The target is a bacterial YbaK/aminoacyl-tRNA synthetase-associated domain-containing protein, possibly just one domain of it, and the binder is an 81-residue minibinder.

Target sequence: MSAKMDEQALLALLRELAIDSQRVEHPAIASIEEYYAQGIELPDQGIKNLFLRNRKGTRHYLVLLDERKEADLPGIAEQIGESRLSFASVERLREYLGVELGCVTPFALVNDPQHRVEVLLDDAIRQDQLLGFHPLVNTATECIRYADLLAFLAHTGHEPRLIRA

Starting binder: MTKEEFIRALAAELAKHQGQGKPMPKNAEELRAFADKALGEGAYDRLAEIVPDFEKVATKLSSDEAQLLVHAMFIILEALQ

This is the structural model for those sequences.
Amino acid sequence: MSAKMDEQALLALLRELAIDSQRVEHPAIASIEEYYAQGIELPDQGIKNLFLRNRKGTRHYLVLLDERKEADLPGIAEQIGESRLSFASVERLREYLGVELGCVTPFALVNDPQHRVEVLLDDAIRQDQLLGFHPLVNTATECIRYADLLAFLAHTGHEPRLIRA
Amino acid sequence: MTKEEFIRALAAELAKHQGQGKPMPKNAEELRAFADKALGEGAYDRLAEIVPDFEKVATKLSSDEAQLLVHAMFIILEALQ
């Protein structure tokens, strides 16, 4: 079993966990405006996935919040006892999460068995709507329930910490 | 063009480049050539001026936009060592 899970292995895992995902296929797209321009139906609640580090680069975080929010990085840092949060490098992304640019997703946490990444979950995410995440590729989105996200994180051992993002 | 408009334009050009299956810029020389061709003379230098405030501007972007620009930011940071 490789340290890097591919999309097909992820989809098989979701089925094993009884996570009933709804798939949307699309081109690799950099912005929500381009989704609308392409006529692609988005999930009810798009999720922003921020891969961050502390000032020294000794701790790494995956922050999940509504796609349309501006993340309050200083406020998040204060809540978790960090002096500052910055974006983590592409090299760290590949090393800890096994994904490329444009593919940051909580599904990639299957590639982090050592739990080098801590999950921060915005308490404003609406729990009664489907949440869309890339399935390790940026040409599809898998839409799952909030409870399914929590079950997935429990499976990978990444108990989320609720924050106000 | 505001800082936000500029980095969104750069993200869009990087996304188009990636969507065409072309290799992403891997160092400062390649990034300068890319940015200046895509957005005009001086675009690389303008991006370099934004880097100290990157997080303030990048948190307004989609996940995909932000991730593409993080790659460019680290190229610039390495060149400044």
């Amino acid at each position: 079993m490789s340290a890097k899970m591919d999309e097909q292995a992820l989809l098989a895992l979701l089925r094993e966990l009884a996570i009933d995902s709804q798939r949307v296929e699309h081109p690799a797209i950099a912005s929500i405006e381009e989704y609308y321009a392409q006529g692609i139906e988005l999930p009810d609640q798009g999720i922003k996935n921020l891969f961050l580090r502390n000032r020294k680069g000794t701790r790494h975080y995956l922050v999940l919040l509504d796609e349309r929010k501006e993340a309050d990085l200083p406020g998040i840092a204060e809540q978790i006892g960090e002096s500052r949060l910055s974006f983590a490098s592409v090299e760290r992304l590949r090393e800890y999460l096994g994904v490329e640019l444009g593919c940051v997703t909580p599904f990639a946490l299957v590639n982090d068995p050592q739990h080098r990444v801590e999950v921060l979950l915005d308490d404003a995410i609406r729990q009664d709507q489907l949440l869309g995440f890339h399935p390790l590729v940026n040409t599809a989105t898998e839409c799952i329930r909030y409870a399914d996200l929590l079950a997935f994180l429990a499976h990978t051992g990444h108990e989320p910490r609720l924050i106000r993002a | 063009m505001t800082k936000e408009e500029f980095i969104r334009a750069l993200a869009a050009e990087l996304a188009k480049h990636q969507g065409q299956g072309k290799p992403m810029p891997k160092n400062a020389e390649e990034l300068r050539a890319f940015a200046d061709k895509a957005l005009g003379e001086g675009a690389y230098d303008r991006l370099a001026e934004i880097v100290p405030d990157f997080e303030k501007v990048a948190t307004k972007l989609s996940s995909d936009e932000a991730q593409l620009l993080v790659h460019a930011m680290f190229i610039i940071l390495e060149a400044l060592q």

Every structure and outcome here is computed, so better and worse refer to predicted interfaces, not measured affinities.

The site combines target strands, which carry Lys48, Asn49, Ser86 and Phe87, with loops around Ala30, Glu70 and Gly102. The binder meets it with helix 3, helix 4 and the short loop between them. Each design makes one edit to the current lead, which at first is the starting binder.

What happens with E55D, which shortens an acidic side chain in binder helix 3?

Result: Predicted binding is essentially unchanged, and the lead stays. Glu55 lies against the target's Leu73, Ser86 and Phe87 and hydrogen-bonds to the Phe87 backbone. Asp55 keeps that bond and adds one to Ser86, which may offset its lost packing on Leu73 and Phe87.

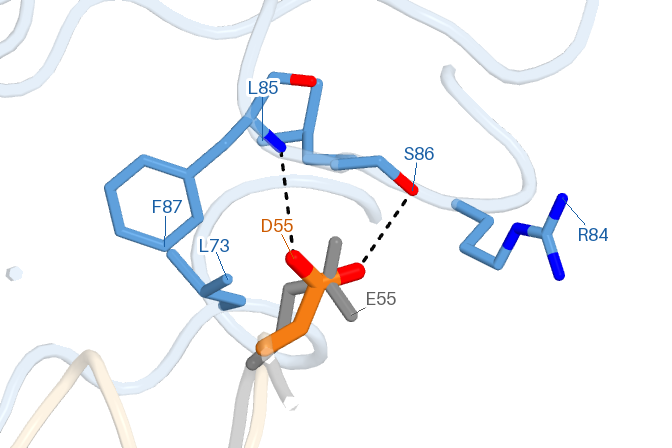
E55D beside target Leu73, Ser86 and Phe87, with the old side chain gray, the new one orange and target residues blue. Only one of the repeated predictions is pictured each time, with dashes for its possible hydrogen bonds; a bond that most other predictions lack is treated as absent in the text.

How does Q67K, a positive charge in helix 4, fare?

Result: It scores far below the current lead. Gln67 hydrogen-bonds to the backbone of the target's Gly102, Cys103 and Val104, while the lysine variant cannot be placed with confidence. An amide both donates and accepts hydrogen bonds and lysine only donates, so it probably cannot satisfy this loop.

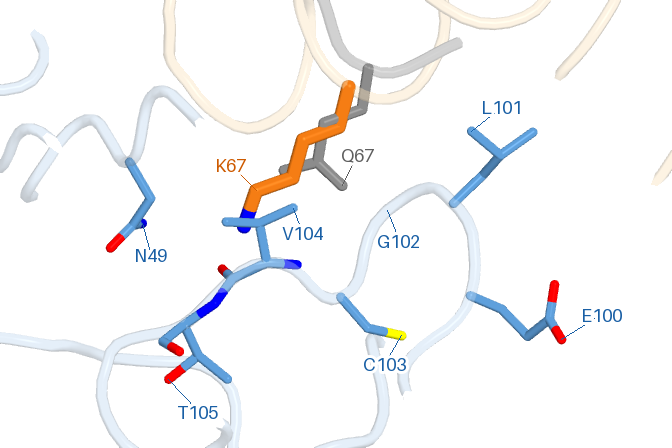
Q67K overlaid on the lead's pose, near target Gly102, Cys103 and Val104.

And E65P, near the start of helix 4?

Result: Predicted affinity falls sharply. Glu65 rests against the target's Ala30 and Ser31, but with proline no reliable binding arrangement emerges. Proline's rigid ring and missing backbone NH may distort the helix where it meets the target.

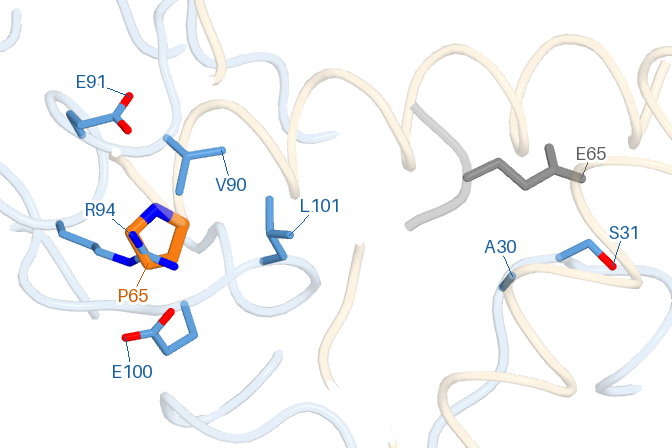
E65P overlaid on the lead's pose, near target Ala30 and Ser31.

What does V70F, an aromatic ring midway along helix 4, do?

Result: This design comes out behind in the prediction. Val70 sits against the target's Phe87, and Phe70 extends that contact to Ala88 and Ser89. New polar contacts appear elsewhere, but binder Glu55 loses its bond to the Phe87 backbone. The ring may be shifting the binder to make room for itself.

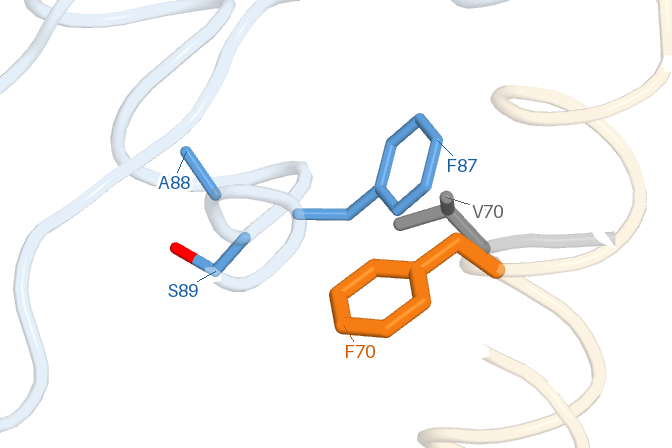
V70F with target Phe87, Ala88 and Ser89.

Where does T59N, at the end of helix 3, land?

Result: It scores level with the current lead and is not kept. Both residues use their backbone to hydrogen-bond to the target's Lys48. Thr59 also touches Ala71 and Leu73, whereas Asn59 trades Leu73 for Glu70 and a bond to the Ala71 backbone, apparently an even exchange.

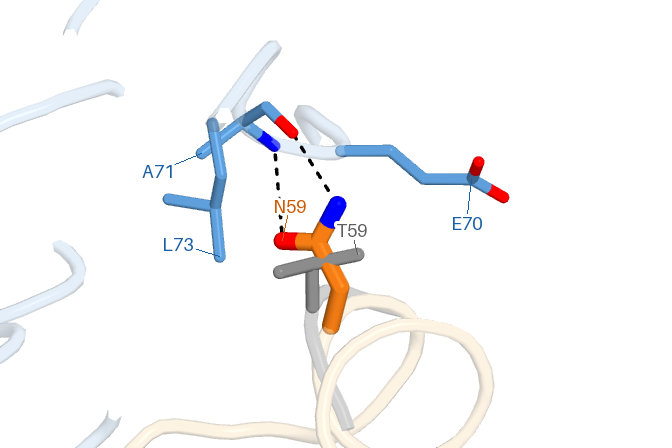
T59N with target Glu70, Ala71 and Leu73.

What about T59W at the same position?

Result: Predicted binding is weaker. Trp59 retains threonine's contacts and adds the target's Glu70 and Pro74, but binder Glu55 loses touch with Leu73. Since asparagine is tolerated, the likely problem is the bulky indole crowding its neighbors.

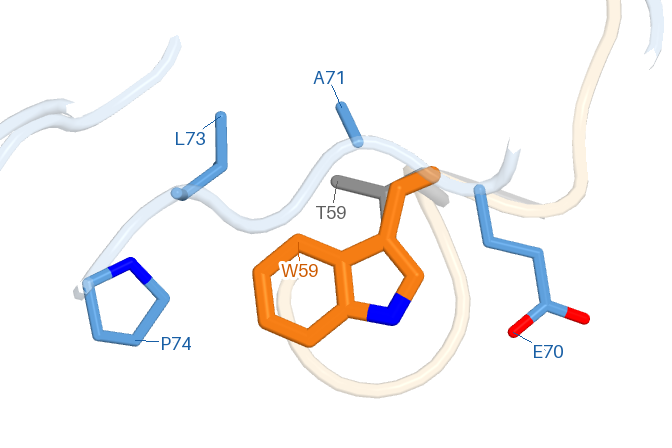
T59W with target Glu70, Ala71, Leu73 and Pro74.

How does the aromatic edit Q67F compare?

Result: It comes out far behind in the prediction. As with lysine, the model finds no trustworthy placement for the binder. Phenylalanine cannot replace glutamine's hydrogen bonds to the target's Gly102–Val104 backbone, and both results suggest that this loop needs an amide.

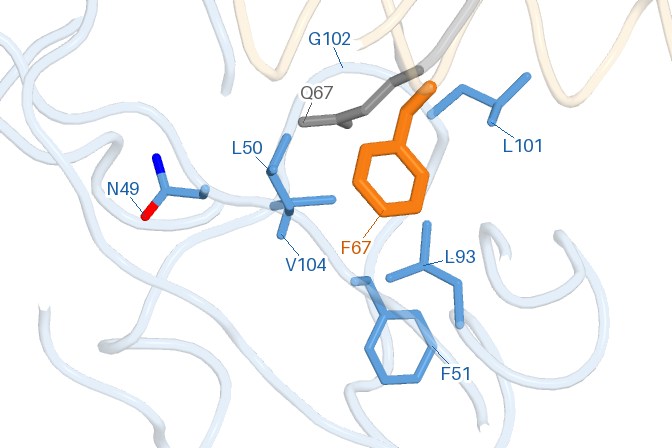
Q67F near target Asn49, Leu101, Gly102 and Val104.

What comes of S62N, in the loop between helices 3 and 4?

Result: Predicted affinity rises sharply, and this design becomes the current lead. Asn62 bonds to the target's Ala30 backbone just as Ser62 does, so that contact does not explain the gain. Nearby, binder Lys56 gains a salt bridge to Glu70, Thr59 a backbone bond to Ala71, and Ser63 a further bond to Asn49. Binder Phe54 and Ala66 ease away from Phe87, and Ser63 loses its bond to Glu67. Asparagine may favor a loop shape that seats the binder better.

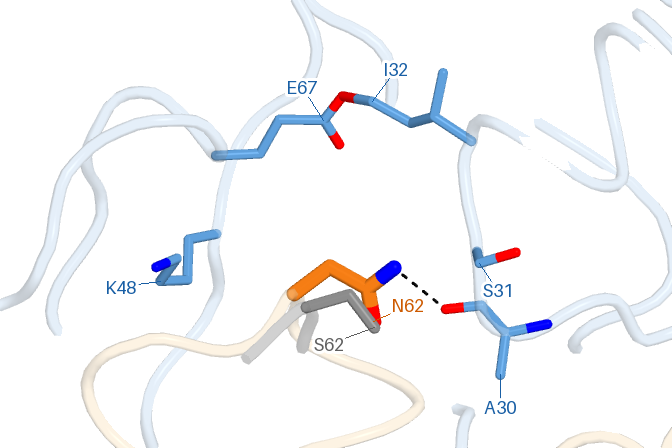
S62N with target Ala30, Ser31, Ile32, Lys48 and Glu67.

What is the effect of F74Y, which adds a hydroxyl farther along helix 4?

Result: It scores above the current lead and replaces it, with S62N carried along. Phe74 lies on the target's Ala88 and Ser89. Tyr74 preserves that packing and hydrogen-bonds to Arg53 and the Phe87 backbone. These polar partners plausibly outweigh losses elsewhere, including the bond from binder Asn62 to Ala30.

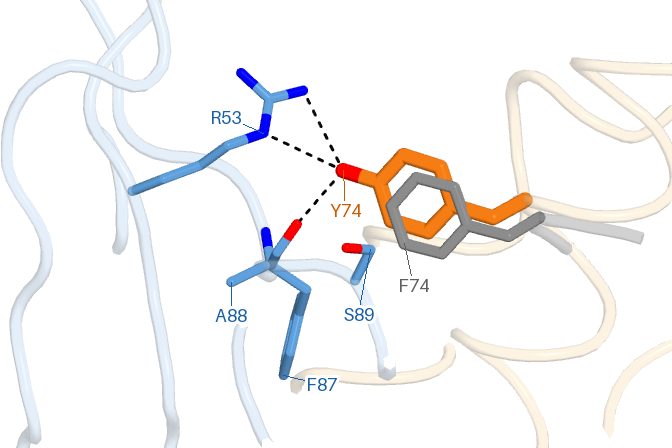
F74Y with target Arg53, Phe87, Ala88 and Ser89.

How does A66F, early in helix 4, turn out?

Result: Predicted binding is much weaker. Ala66 only grazes the target's Phe87, while Phe66 presses against both Phe87 and Leu50. However, binder Glu55 loses Leu73 and its bond to the Phe87 backbone, and the salt bridge from binder Lys56 to Glu70 breaks. The ring seems to wedge helix 3 out of position.

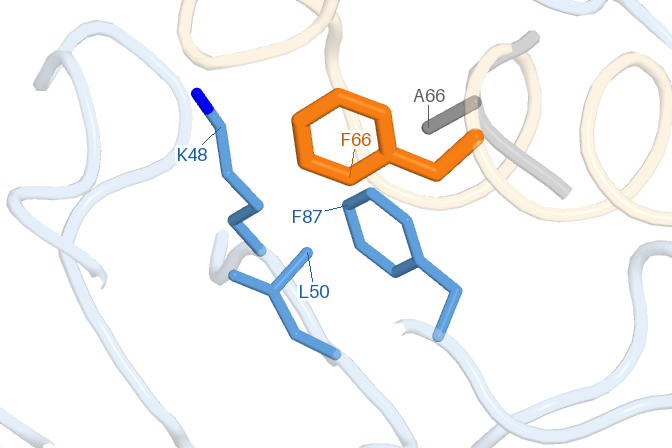
A66F with target Lys48, Leu50 and Phe87.

What does E55T, which removes a charge from helix 3, change?

Result: Predicted affinity holds steady, and the lead stays. Of glutamate's contacts, Thr55 retains only the packing against the target's Phe87, while binder Ala15 picks up Ile29. Neither the charge nor the side chain's hydrogen bond appears essential.

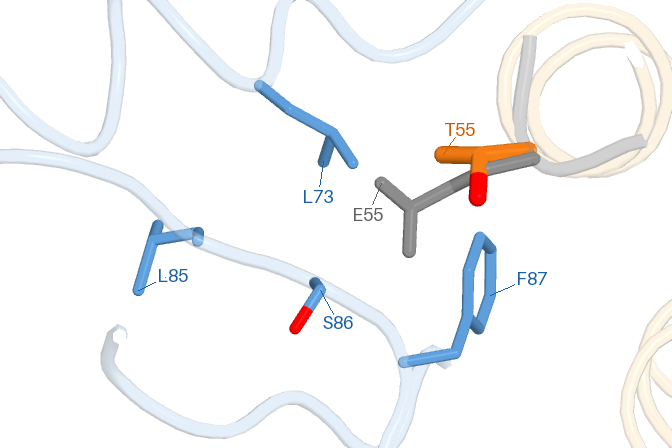
E55T with target Leu73, Leu85, Ser86 and Phe87.

How does the aliphatic edit A66L perform?

Result: The design scores far below the current lead. Leu66 makes fuller contact with the target's Phe87 than alanine does, but again the Glu55–Phe87 hydrogen bond and the Lys56–Glu70 salt bridge between binder and target disappear. Similar losses with leucine and phenylalanine point to size as the problem.

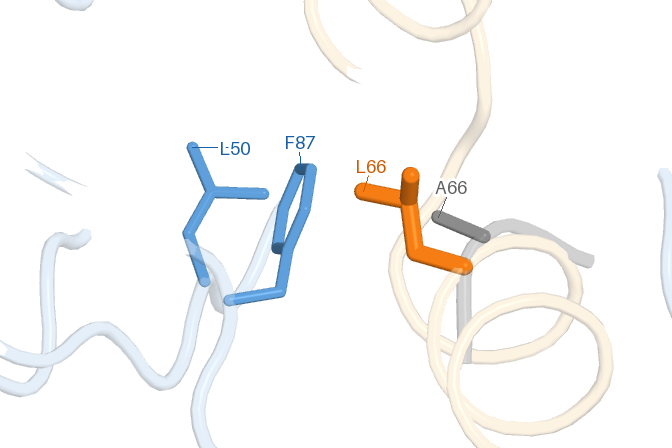
A66L with target Leu50 and Phe87.

What follows from L61A, which trims a side chain in the connecting loop?

Result: The prediction is about the same, so the lead keeps Leu61. Leucine and alanine both hydrogen-bond to the target's Lys48 through their backbone. That probably explains why the side chain can shrink without a clear cost.

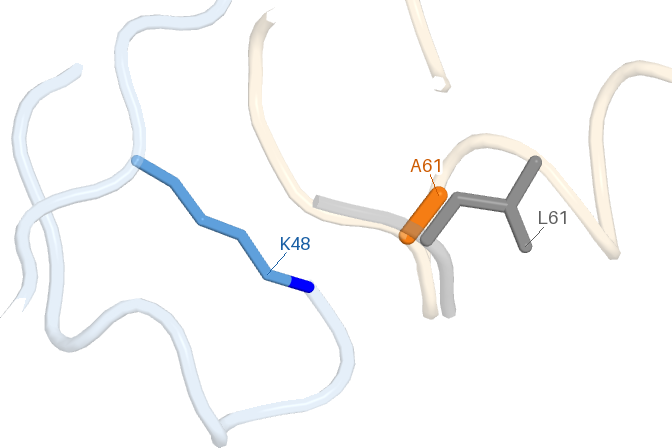
L61A with target Lys48.

And N62L, which makes the next loop position hydrophobic?

Result: It ties with the current lead, and Asn62 stays. In this lead, asparagine only brushes the target's Ala30, Ser31 and Ile32, while leucine rests on Glu67 instead. The earlier gain over serine therefore seems not to depend on an amide, and the contacts leave its cause open.

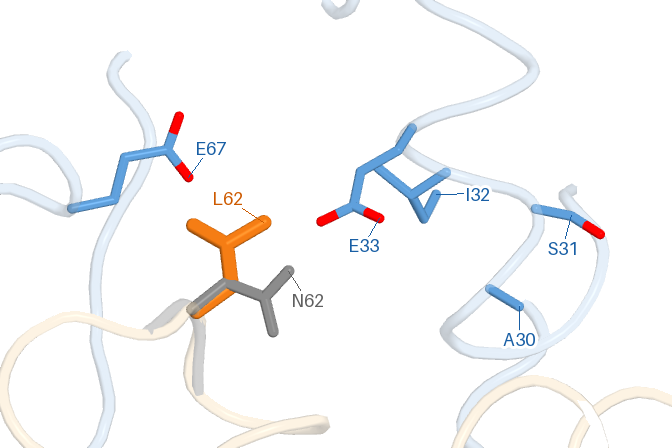
N62L with target Ala30, Ser31, Ile32 and Glu67.

What happens when E55N puts an amide in helix 3?

Result: Predicted affinity falls steeply. Asn55 still touches the target's Leu73, but leaves Ser86 and Phe87 and bonds to the Leu85 backbone. Binder Lys56 and Thr59 also lose their links to Glu70 and the Ala71 backbone, respectively. Neutral threonine is tolerated, so charge alone is an unlikely cause. Glutamate, aspartate and threonine all keep some contact with Phe87, whereas asparagine may draw the helix away.

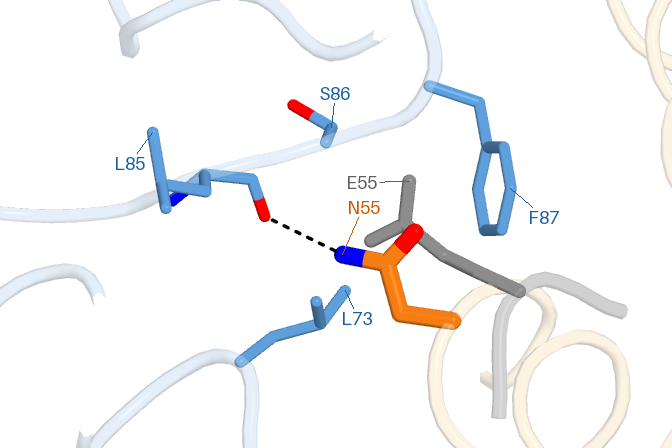
E55N with target Leu73, Leu85, Ser86 and Phe87.

How does Q18W, over in helix 1, affect things?

Result: Predicted binding hardly moves, and the edit is not kept. Gln18 touches the target's Ile29 and bonds to the Leu101 backbone. Trp18 gives up Leu101 and spreads over Ala28, Ile29, Ala30, Gly102 and Asn138. The broader contact may only make up for the lost bond.

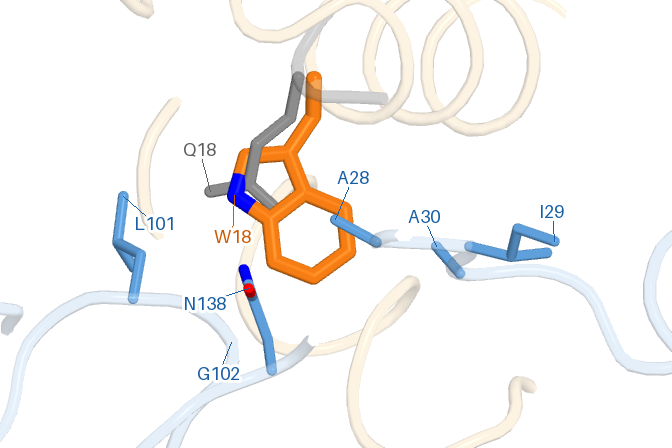
Q18W with target Ala28, Ile29, Ala30, Gly102 and Asn138.

What about M73R, a new charge in helix 4?

Result: It scores on a par with the current lead, which stays. Neither methionine nor arginine makes lasting contact with the target, so the charge presumably has no partner there to attract or repel.

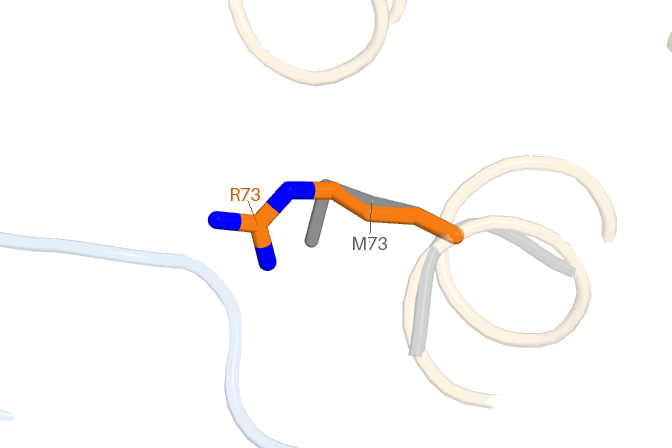
M73R, with no target residue close enough to be drawn.

Where does Q18F, in helix 1, land?

Result: It comes out ahead in the prediction and takes the lead. Phe18 exchanges glutamine's Ile29 contact and backbone bond for packing against the target's Leu101 and Asn138, while binder Asn62 settles against Glu67. Tryptophan touches more of the target but misses Leu101, suggesting that pairing the ring with this hydrophobic side chain matters more than area.

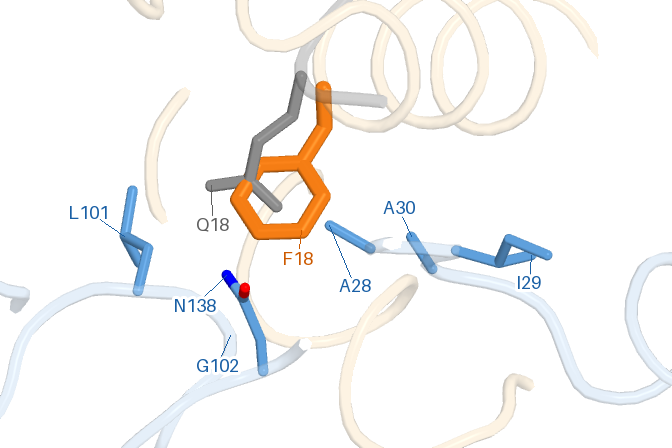
Q18F with target Ile29, Leu101, Gly102 and Asn138.

The best design overall carries S62N, F74Y and Q18F. It scores far above the starting binder, and its interface is predicted with confidence.

Final binder: MTKEEFIRALAAELAKHFGQGKPMPKNAEELRAFADKALGEGAYDRLAEIVPDFEKVATKLNSDEAQLLVHAMYIILEALQ

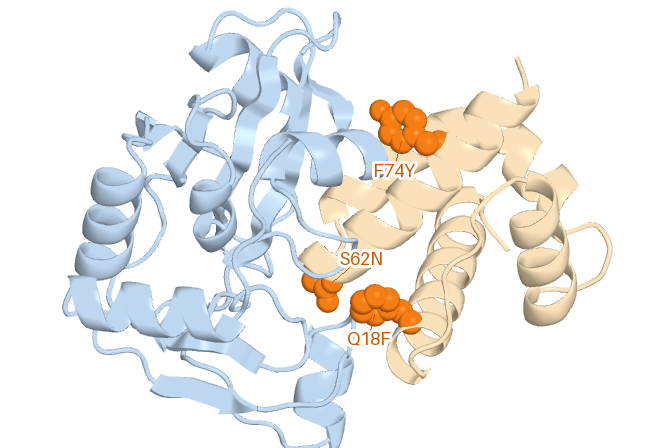
The final complex, with the target pale blue, the binder pale orange and the side chains that differ from the start as orange spheres.

So what does this target want from a binder? The predictions favor glutamine at binder position 67, bonding to the backbone of the target's Gly102 loop. They favor aromatic rings at selected spots: Tyr74, whose hydroxyl can reach the target's Arg53 and Phe87 backbone, and Phe18, against Leu101 and Asn138. Around the target's Phe87 they prefer compact side chains, binder Ala66 and Val70, plus a residue at 55 that stays in touch with it, as glutamate, aspartate and threonine do.

Binder positions 59 and 61 hold the target's Lys48 through their backbones, accepting threonine or asparagine at 59 and leucine or alanine at 61. At 62, asparagine is favored over serine, and leucine does about as well as asparagine. Position 73 tolerates arginine without benefit.

The predictions argue against lysine or phenylalanine at binder position 67, proline at 65, asparagine at 55, and added bulk at 59, 66 or 70. At those last positions, larger side chains gain local contacts while neighboring ones are lost, and predicted binding weakens.